# Mutating a minibinder against a Streptomyces DUF3263 protein

The target was a DUF3263 domain-containing protein from Streptomyces.

Target sequence: MERMEETERTARTGQPVEAEPAESAEPTQPSPSPEPRGLGTRERAVLALERRGSAGPGAKEREIRERLGLAPVRYYQLLNALLDDPRALAHDPVTVNRLRRVREARRAER

Starting binder, the first template: SPEEAIREYVRALADAPDLGANMSVRMLQEVVDELRSAGASPEEILAALESEEMRSVRERNRDSFEEVERRLRAQ

Modelled complex:
């Protein structure tokens, strides 16, 4: 089906000109710790939807399709992966920790 | 393999913290269509939808599961 390739290069991507913003002395060697590897726009939008919530039955599915452009199954696959991603925890720890607890409760019911 | 695809979709749905819990017939049919494209038979998909791992999701979404299962048995 669709691949999640669009987030790997553009996101501020950060790579084409990383030396330009550092008007300081530039070492000729690559930086060892590129920071721009945070969450992409799609991932942040997923966490924002979970944080905000949605209005009533069916509204969440419509928002997922219409605002995020995702089939809902892809949204839930992405969300589940985000709950195990340390970058998501760093980005929104309140939401991620809350959703991890919900997931653990669902697992305990099985 | 179809078995692996089934495990991946079942895990994703069963593990997802579903705060907006109303899975439509359309959404569930999309999952079924993807599993069939991966080579799963209607019987394998029915067994997955009725599995114990899916029980909580199925109970929250009974009408959608019944409709999609009806379609699957008619195919």
């Amino acid at each position: 089906m669709e691949r999640m390739e669009e987030t790997e290069r553009t996101a501020r991507t950060g790579q084409p000109v990383e030396a330009e913003p550092a008007e300081s002395a530039e070492p000729t060697q690559p930086s060892p710790s590129p920071e721009p590897r945070g969450l992409g726009t799609r991932e942040r939008a997923v966490l924002a939807l979970e944080r905000r919530g949605s209005a009533g039955p069916g509204a969440k599915e419509r928002e997922i399709r219409e605002r995020l452009g995702l089939a809902p199954v892809r949204y839930y696959q992405l969300l589940n992966a985000l709950l195990d991603d340390p970058r998501a925890l760093a980005h929104d720890p309140v939401t991620v920790n809350r959703l991890r607890r919900v997931r653990e409760a669902r697992r305990a019911e099985r | 393999s179809p078995e692996e695809a089934i495990r991946e979709y079942v895990r994703a749905l069963a593990d997802a913290p579903d705060l907006g819990a109303n899975m439509s017939v359309r959404m569930l049919q999309e999952v079924v269509d993807e599993l069939r494209s991966a080579g799963a038979s209607p019987e394998e998909i029915l067994a997955a939808l009725e599995s114990e791992e899916m029980r909580s999701v199925r109970e929250r979404n009974r009408d959608s599961f019944e409709e999609v299962e009806r379609r699957l048995r008619a195919q």

All structures and binding effects here were computed rather than measured, so they may be mistaken.

## 1. Positions 15 and 27

Mutating binder aspartate 15 to leucine and methionine 27 to arginine made predicted binding much weaker. Asp15 had formed salt bridges with target Arg107 and Arg110, while Met27 had rested against target Pro72 and Tyr76. The variant could not be placed reliably, so its contacts were unknown. Removing an acid and adding a base probably suited this arginine-rich surface poorly. The starting design remained the template.

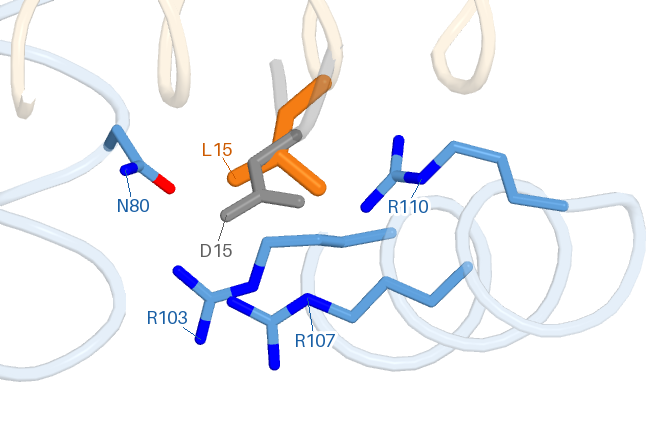
Aspartate 15 to leucine, overlaid on the earlier pose near target Arg107 and Arg110, with the old side chain gray, the new one orange and target residues blue. Throughout, dashed lines are the polar contacts of just the one model drawn; the discussion ignores those that don't recur across predictions.

## 2. Positions 14, 26 and 53

Alanine 14 to tyrosine, arginine 26 to glutamine and glutamate 53 to tryptophan together brought a large predicted loss. Binder Tyr14 still touched target Arg110, but its backbone hydrogen bond moved from that residue to target Arg106. Binder Gln26 stayed against target Arg65, and the new tryptophan found no lasting partner. Elsewhere, binder Met27 lost target Tyr76, and binder Ser56 lost its hydrogen bond to target Glu109. The added bulk may have unsettled the fit, and none of the mutations was kept.

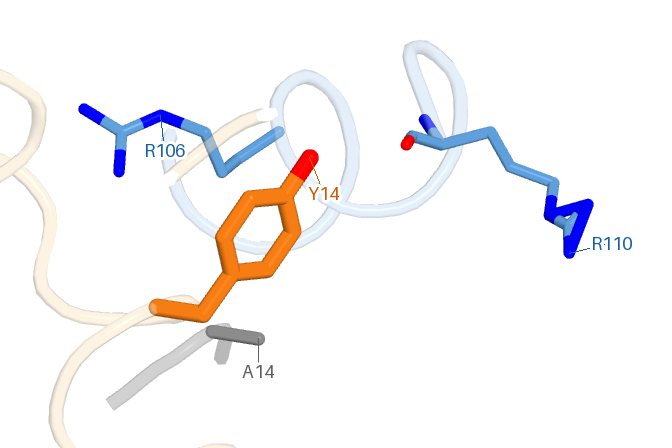
Alanine 14 to tyrosine, with target Arg106 and Arg110.

## 3. Positions 15 and 34

With aspartate 15 changed to glutamate and glutamate 34 to tryptophan, predicted affinity decreased sharply. No dependable bound arrangement emerged. In the template, both acids had formed salt bridges, Asp15 with target Arg107 and Arg110, and Glu34 with target Arg74. Tryptophan could not form such a bridge, and glutamate carried its charge farther out than aspartate, so either might have contributed. The template stood.

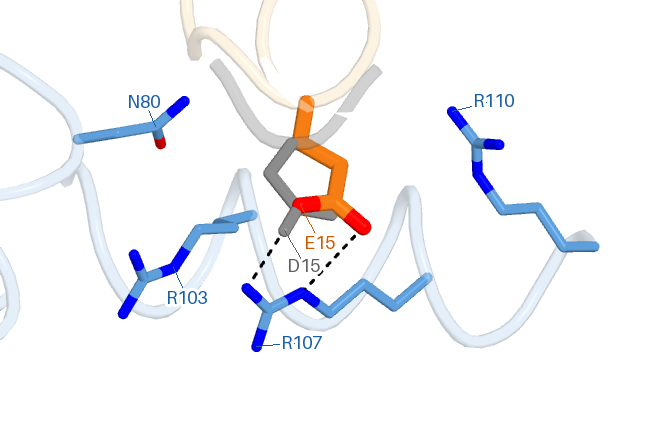
Aspartate 15 to glutamate, with target Asn80, Arg103, Arg107 and Arg110.

## 4. Positions 56 and 60

Serine 56 to glutamine and arginine 60 to aspartate, both in the binder's fourth helix, improved predicted binding. Ser56 had hydrogen-bonded to target Glu109, while Arg60 had held its positive charge against target Arg106. Neither replacement made a persistent contact, so relief of that repulsion was a plausible, though unisolated, cause. Target Arg106 also gained a backbone hydrogen bond with binder Ala14. This variant became the template.

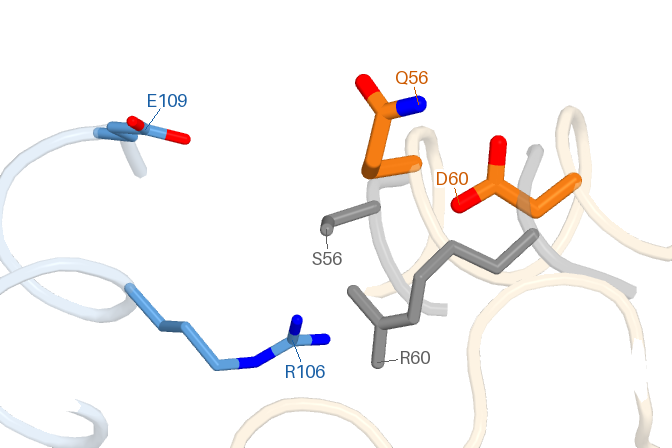
Arginine 60 to aspartate and serine 56 to glutamine, with target Arg106 and Glu109.

## 5. Positions 8 and 15

Glutamate 8 to glutamine, paired with aspartate 15 to glutamate, greatly reduced predicted binding. Binder Glu8 had only grazed target Gln77, and its replacement held no contact. Binder Glu15 retained the salt bridge to target Arg107 but lost the one to Arg110, along with packing against Arg103 and Arg107. Poorer pairing with these target arginines may have mattered, as may the removal of a negative charge. Both mutations were dropped.

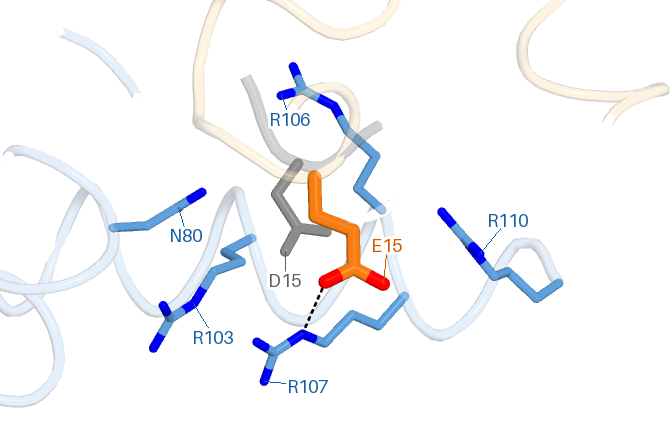
Aspartate 15 to glutamate among target Arg103, Arg106, Arg107 and Arg110.

## 6. Positions 17 and 27

Proline 17 to asparagine and methionine 27 to serine produced a large predicted gain. Binder Pro17 had lain against target Tyr76, Leu79 and Leu99, whereas Asn17 made a backbone hydrogen bond with target Arg106. In the second helix, binder Ser27 kept contact with target Pro72, gave up Tyr76, and hydrogen-bonded to target Glu61 and Arg65.

The binder also shifted, bringing its Tyr9, Asp15 and Asp18 against target Arg74, Asn80 and Arg107, respectively. The benefit may therefore have come from the new seating as much as from either side chain. Both mutations entered the template.

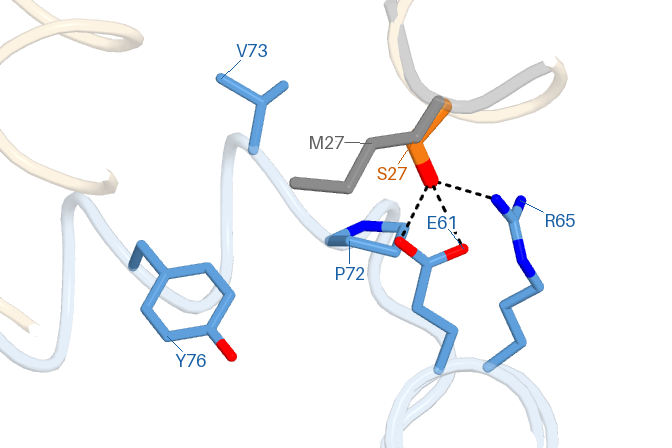
Methionine 27 to serine, with target Glu61, Arg65, Pro72 and Tyr76.

## 7. Positions 15 and 19

After aspartate 15 was mutated to glutamate and leucine 19 to proline, predicted binding was far weaker. Binder Leu19 had nestled among target Tyr76, Leu79, Asn80 and Arg103, while proline merely brushed target Arg106. The pose moved, binder position 15 lost its hydrogen bond to target Asn80, and binder Asp18 lost its salt bridge to target Arg107. Proline probably both removed useful packing and strained the end of the first helix. The template was retained.

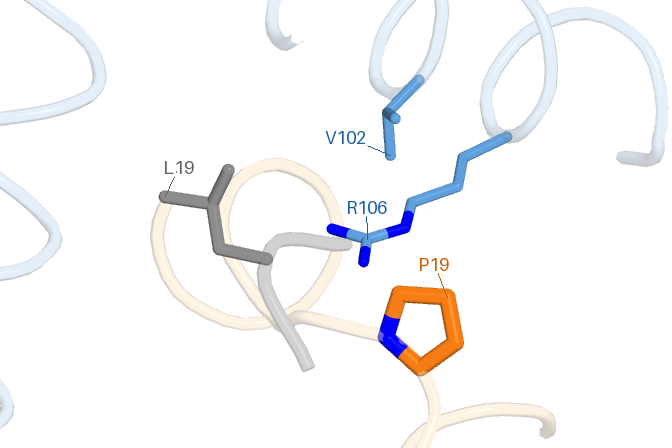
Leucine 19 to proline near target Val102 and Arg106, with the old binder overlaid on the new pose.

## 8. Positions 27 and 30

Serine 27 to arginine and glutamate 30 to glutamine decreased predicted affinity steeply. Binder Arg27 still touched target Pro72 but lacked serine's hydrogen bonds to target Glu61 and Arg65. At binder position 30, a salt bridge to Arg65 became a hydrogen bond. Target Glu61 gained a salt bridge with binder Arg26 but lost its bonds to binder Ser24. A more positive second helix seemed to disrupt this polar network, and the variant was discarded.

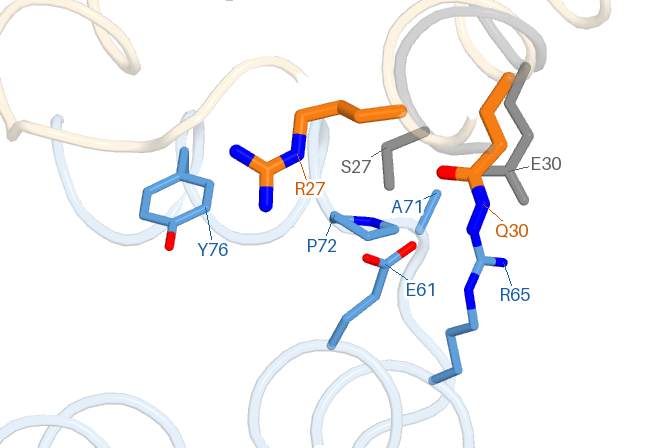
Serine 27 to arginine and glutamate 30 to glutamine, with target Glu61, Arg65 and Pro72.

## 9. Positions 9 and 18

Changing tyrosine 9 to tryptophan and aspartate 18 to tryptophan led to a large predicted loss. Binder Trp9 spread over target Val73, Arg74 and Gln77 without tyrosine's hydrogen bond to Arg74. Binder Trp18 leaned on target Arg103 and Arg106, but aspartate's salt bridges to target Arg107 and Arg110 were gone. Broader packing apparently did not repay the lost polar interactions, so the template stayed.

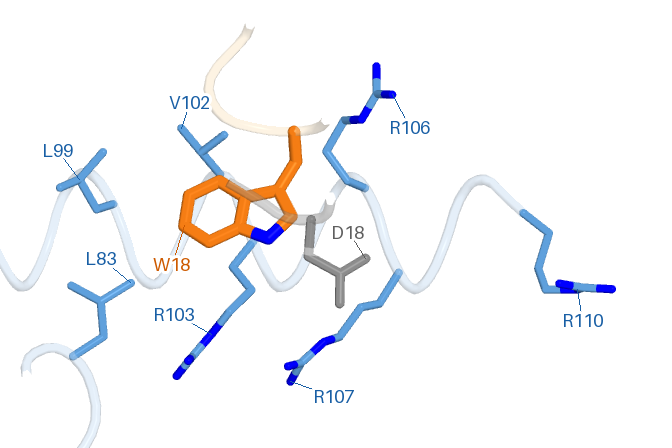
Aspartate 18 to tryptophan, with target Arg103, Arg106, Arg107 and Arg110.

## 10. Positions 26 and 60

Arginine 26 to tyrosine and aspartate 60 to asparagine left predicted binding essentially unchanged. Binder Tyr26 lay against target Arg65 without arginine's like charge. Binder Asp60 had by now formed a salt bridge with target Arg106, which asparagine hardly reached, and binder Asp15 also lost its bridge to target Arg107. Less repulsion may have offset less attraction. Neither mutation was carried forward.

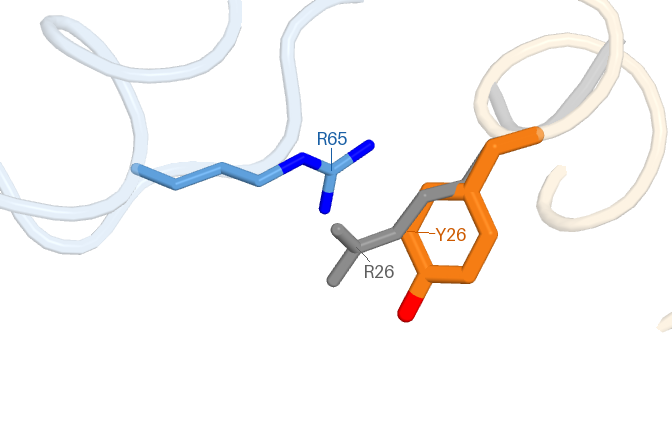
Arginine 26 to tyrosine beside target Arg65.

## 11. Positions 15 and 19

With aspartate 15 to tyrosine and leucine 19 to tyrosine, predicted binding was reduced. Binder Tyr15 touched target Gln77 and Asn80 but gave up the hydrogen bond to Asn80 and the salt bridge to target Arg107. Binder Tyr19 kept leucine's partners, reached target Leu83, and hydrogen-bonded to target Asn80 and Arg103. The losses at position 15 may have outweighed these additions, or the larger ring may have fitted less comfortably. The template was kept.

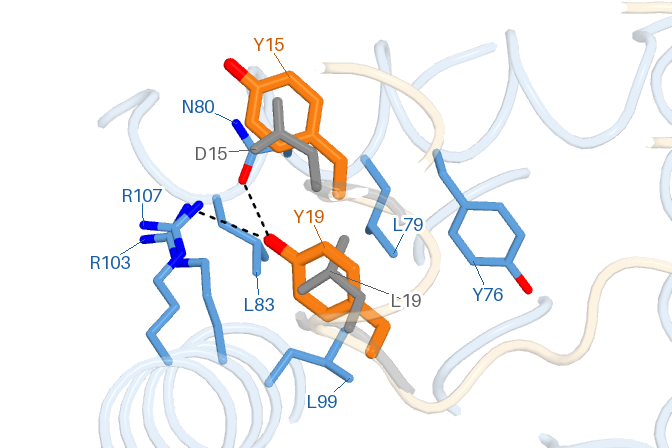
Leucine 19 to tyrosine and aspartate 15 to tyrosine, with target Tyr76, Asn80, Leu83, Arg103 and Arg107.

## 12. Positions 14 and 17

Alanine 14 to leucine, together with asparagine 17 back to proline, made predicted binding much weaker. Binder Leu14 packed against target Arg110, which alanine had scarcely met, and made backbone hydrogen bonds with it and target Arg106. Binder Pro17 exchanged the backbone bond to Arg106 for contact with target Leu79 and Leu99. Meanwhile, binder Gln56 left target Arg110, and binder Asp60 lost its salt bridge. Proline may have favored a poorer seating of the binder, and the variant was set aside.

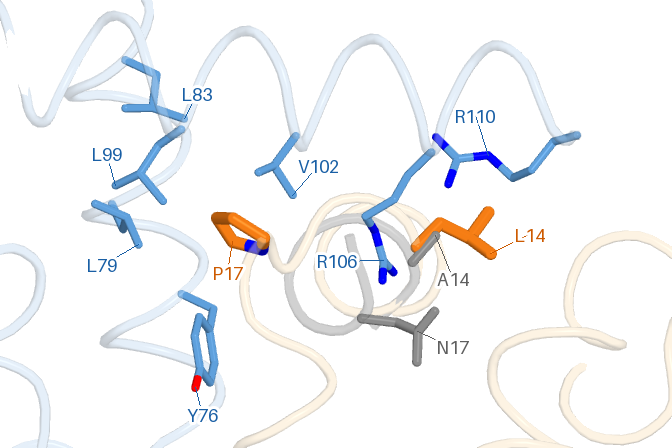
Asparagine 17 to proline and alanine 14 to leucine near target Leu79, Leu99, Arg106 and Arg110, with the old binder overlaid on the new pose.

## 13. Positions 14, 15 and 22

When alanine 14 went to isoleucine, aspartate 15 to glutamate and asparagine 22 to histidine, predicted affinity increased. Binder Ile14 settled against target Arg110. Binder Glu15 kept the hydrogen bond to target Asn80 but not the salt bridge to Arg107, and His22, in the binder's loop, touched target Pro57 as asparagine had.

Isoleucine's packing may have helped, but the contacts did not clearly explain the gain. Glu15 had previously appeared only in variants with large predicted losses, suggesting that its context or its companions mattered. All three mutations joined the template.

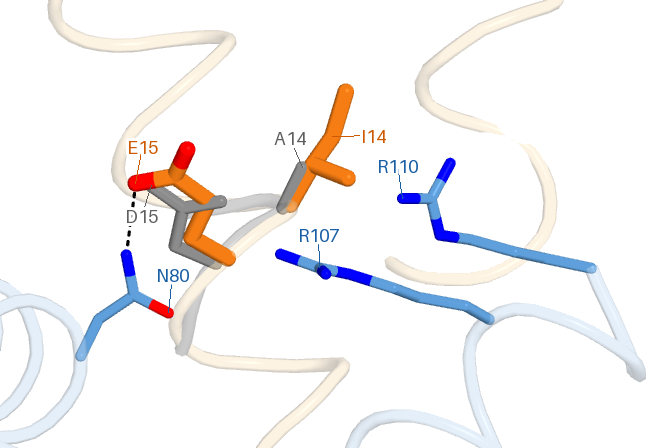
Aspartate 15 to glutamate and alanine 14 to isoleucine, with target Asn80, Arg107 and Arg110.

## 14. Positions 18, 19 and 24

Aspartate 18 to glutamate, leucine 19 to tyrosine and serine 24 to histidine greatly reduced predicted binding. In a shifted pose, binder Glu18 bridged to target Arg110 but no longer to Arg107, and binder Tyr19 lacked leucine's contacts with target Leu79 and Arg103. Binder His24 preserved the hydrogen bond to target Glu61, while binder Ile14 and Gln56 came away from Arg110. The three larger side chains probably displaced the binder, and none was adopted.

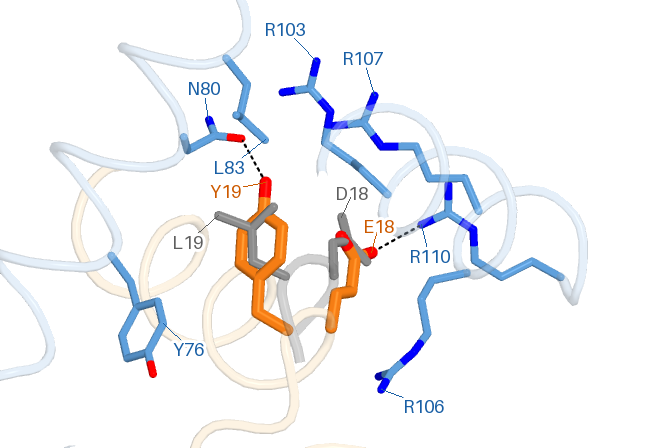
Leucine 19 to tyrosine and aspartate 18 to glutamate, with target Tyr76, Asn80, Arg106, Arg107 and Arg110.

## 15. Positions 14 and 27

With isoleucine 14 mutated to glutamate and serine 27 to tryptophan, predicted binding stayed about level. Binder Glu14 replaced packing against target Arg110 with a salt bridge. Binder Trp27 traded hydrogen bonds to target Glu61 and Arg65 for wider coverage of target Pro72, Val73 and Tyr76. Each site may have accepted either chemistry, or opposing effects may have cancelled. The template did not change.

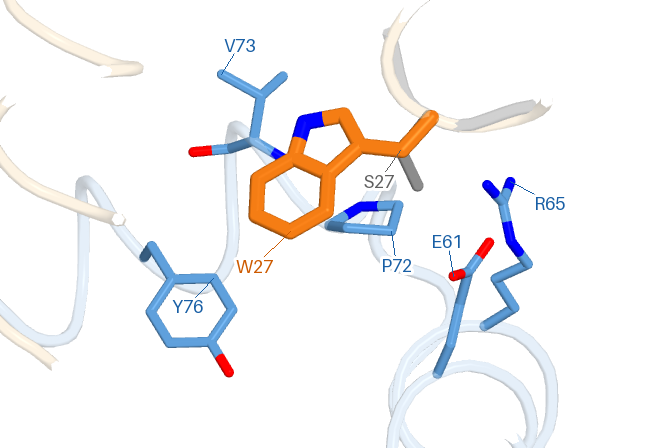
Serine 27 to tryptophan, with target Glu61, Arg65, Pro72, Val73 and Tyr76.

## 16. Positions 14 and 26

Isoleucine 14 to valine and arginine 26 to proline gave a large predicted loss. The original side chains had rested on target Arg110 and Arg65, respectively, but the variant's placement was too uncertain to assign contacts. Valine was a small trim, whereas proline restricted the backbone in the second helix, making it the likelier but unproven cause. The variant was rejected.

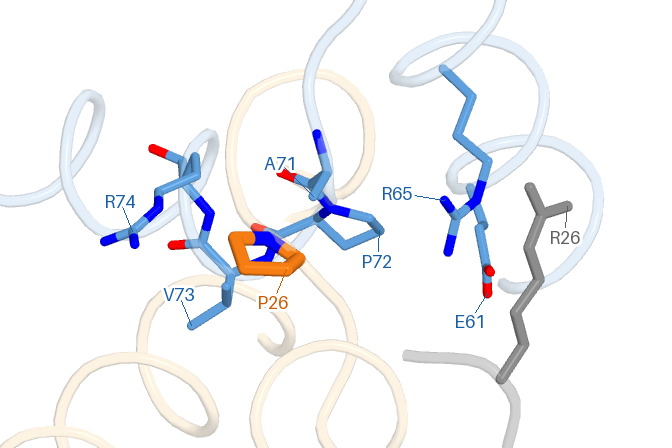
Arginine 26 to proline, overlaid on the earlier pose near target Glu61, Arg65 and Pro72.

## The resulting design and its lessons

Variant 13 was the best design, with far stronger predicted binding than the start and a confidently modelled interface. It carried Ile14, Glu15, Asn17, His22, Ser27, Gln56 and Asp60.

Final sequence: SPEEAIREYVRALIEANDLGAHMSVRSLQEVVDELRSAGASPEEILAALESEEMRQVREDNRDSFEEVERRLRAQ

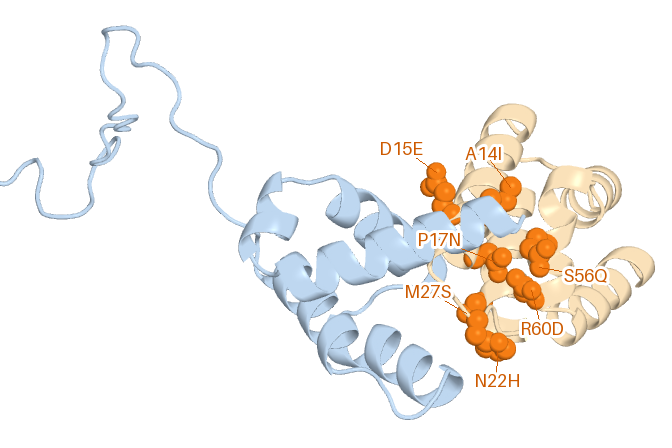
The final complex, with the target pale blue, the binder pale orange and side chains that differ from the start as orange spheres.

The predictions favored acids facing the target's arginines: binder Asp18 at Arg107 and Arg110, Glu30 at Arg65, and Asp60 at Arg106. In the binder's first helix, they favored Leu19 against target Tyr76 and Leu79, asparagine over proline at 17, an acid at 15 hydrogen-bonding to target Asn80, and Tyr9 bonding to target Arg74. Binder Ser24 and Ser27 supplied small polar partners for target Glu61, although Trp27 was tolerated when Glu14 replaced Ile14 beside target Arg110.

Because mutations always came in groups, these preferences remained inferences. The predictions disfavored binders with arginine at 27, proline at 19 or 26, tyrosine at 19, or bulky uncharged residues in place of the acids that met the target's arginines.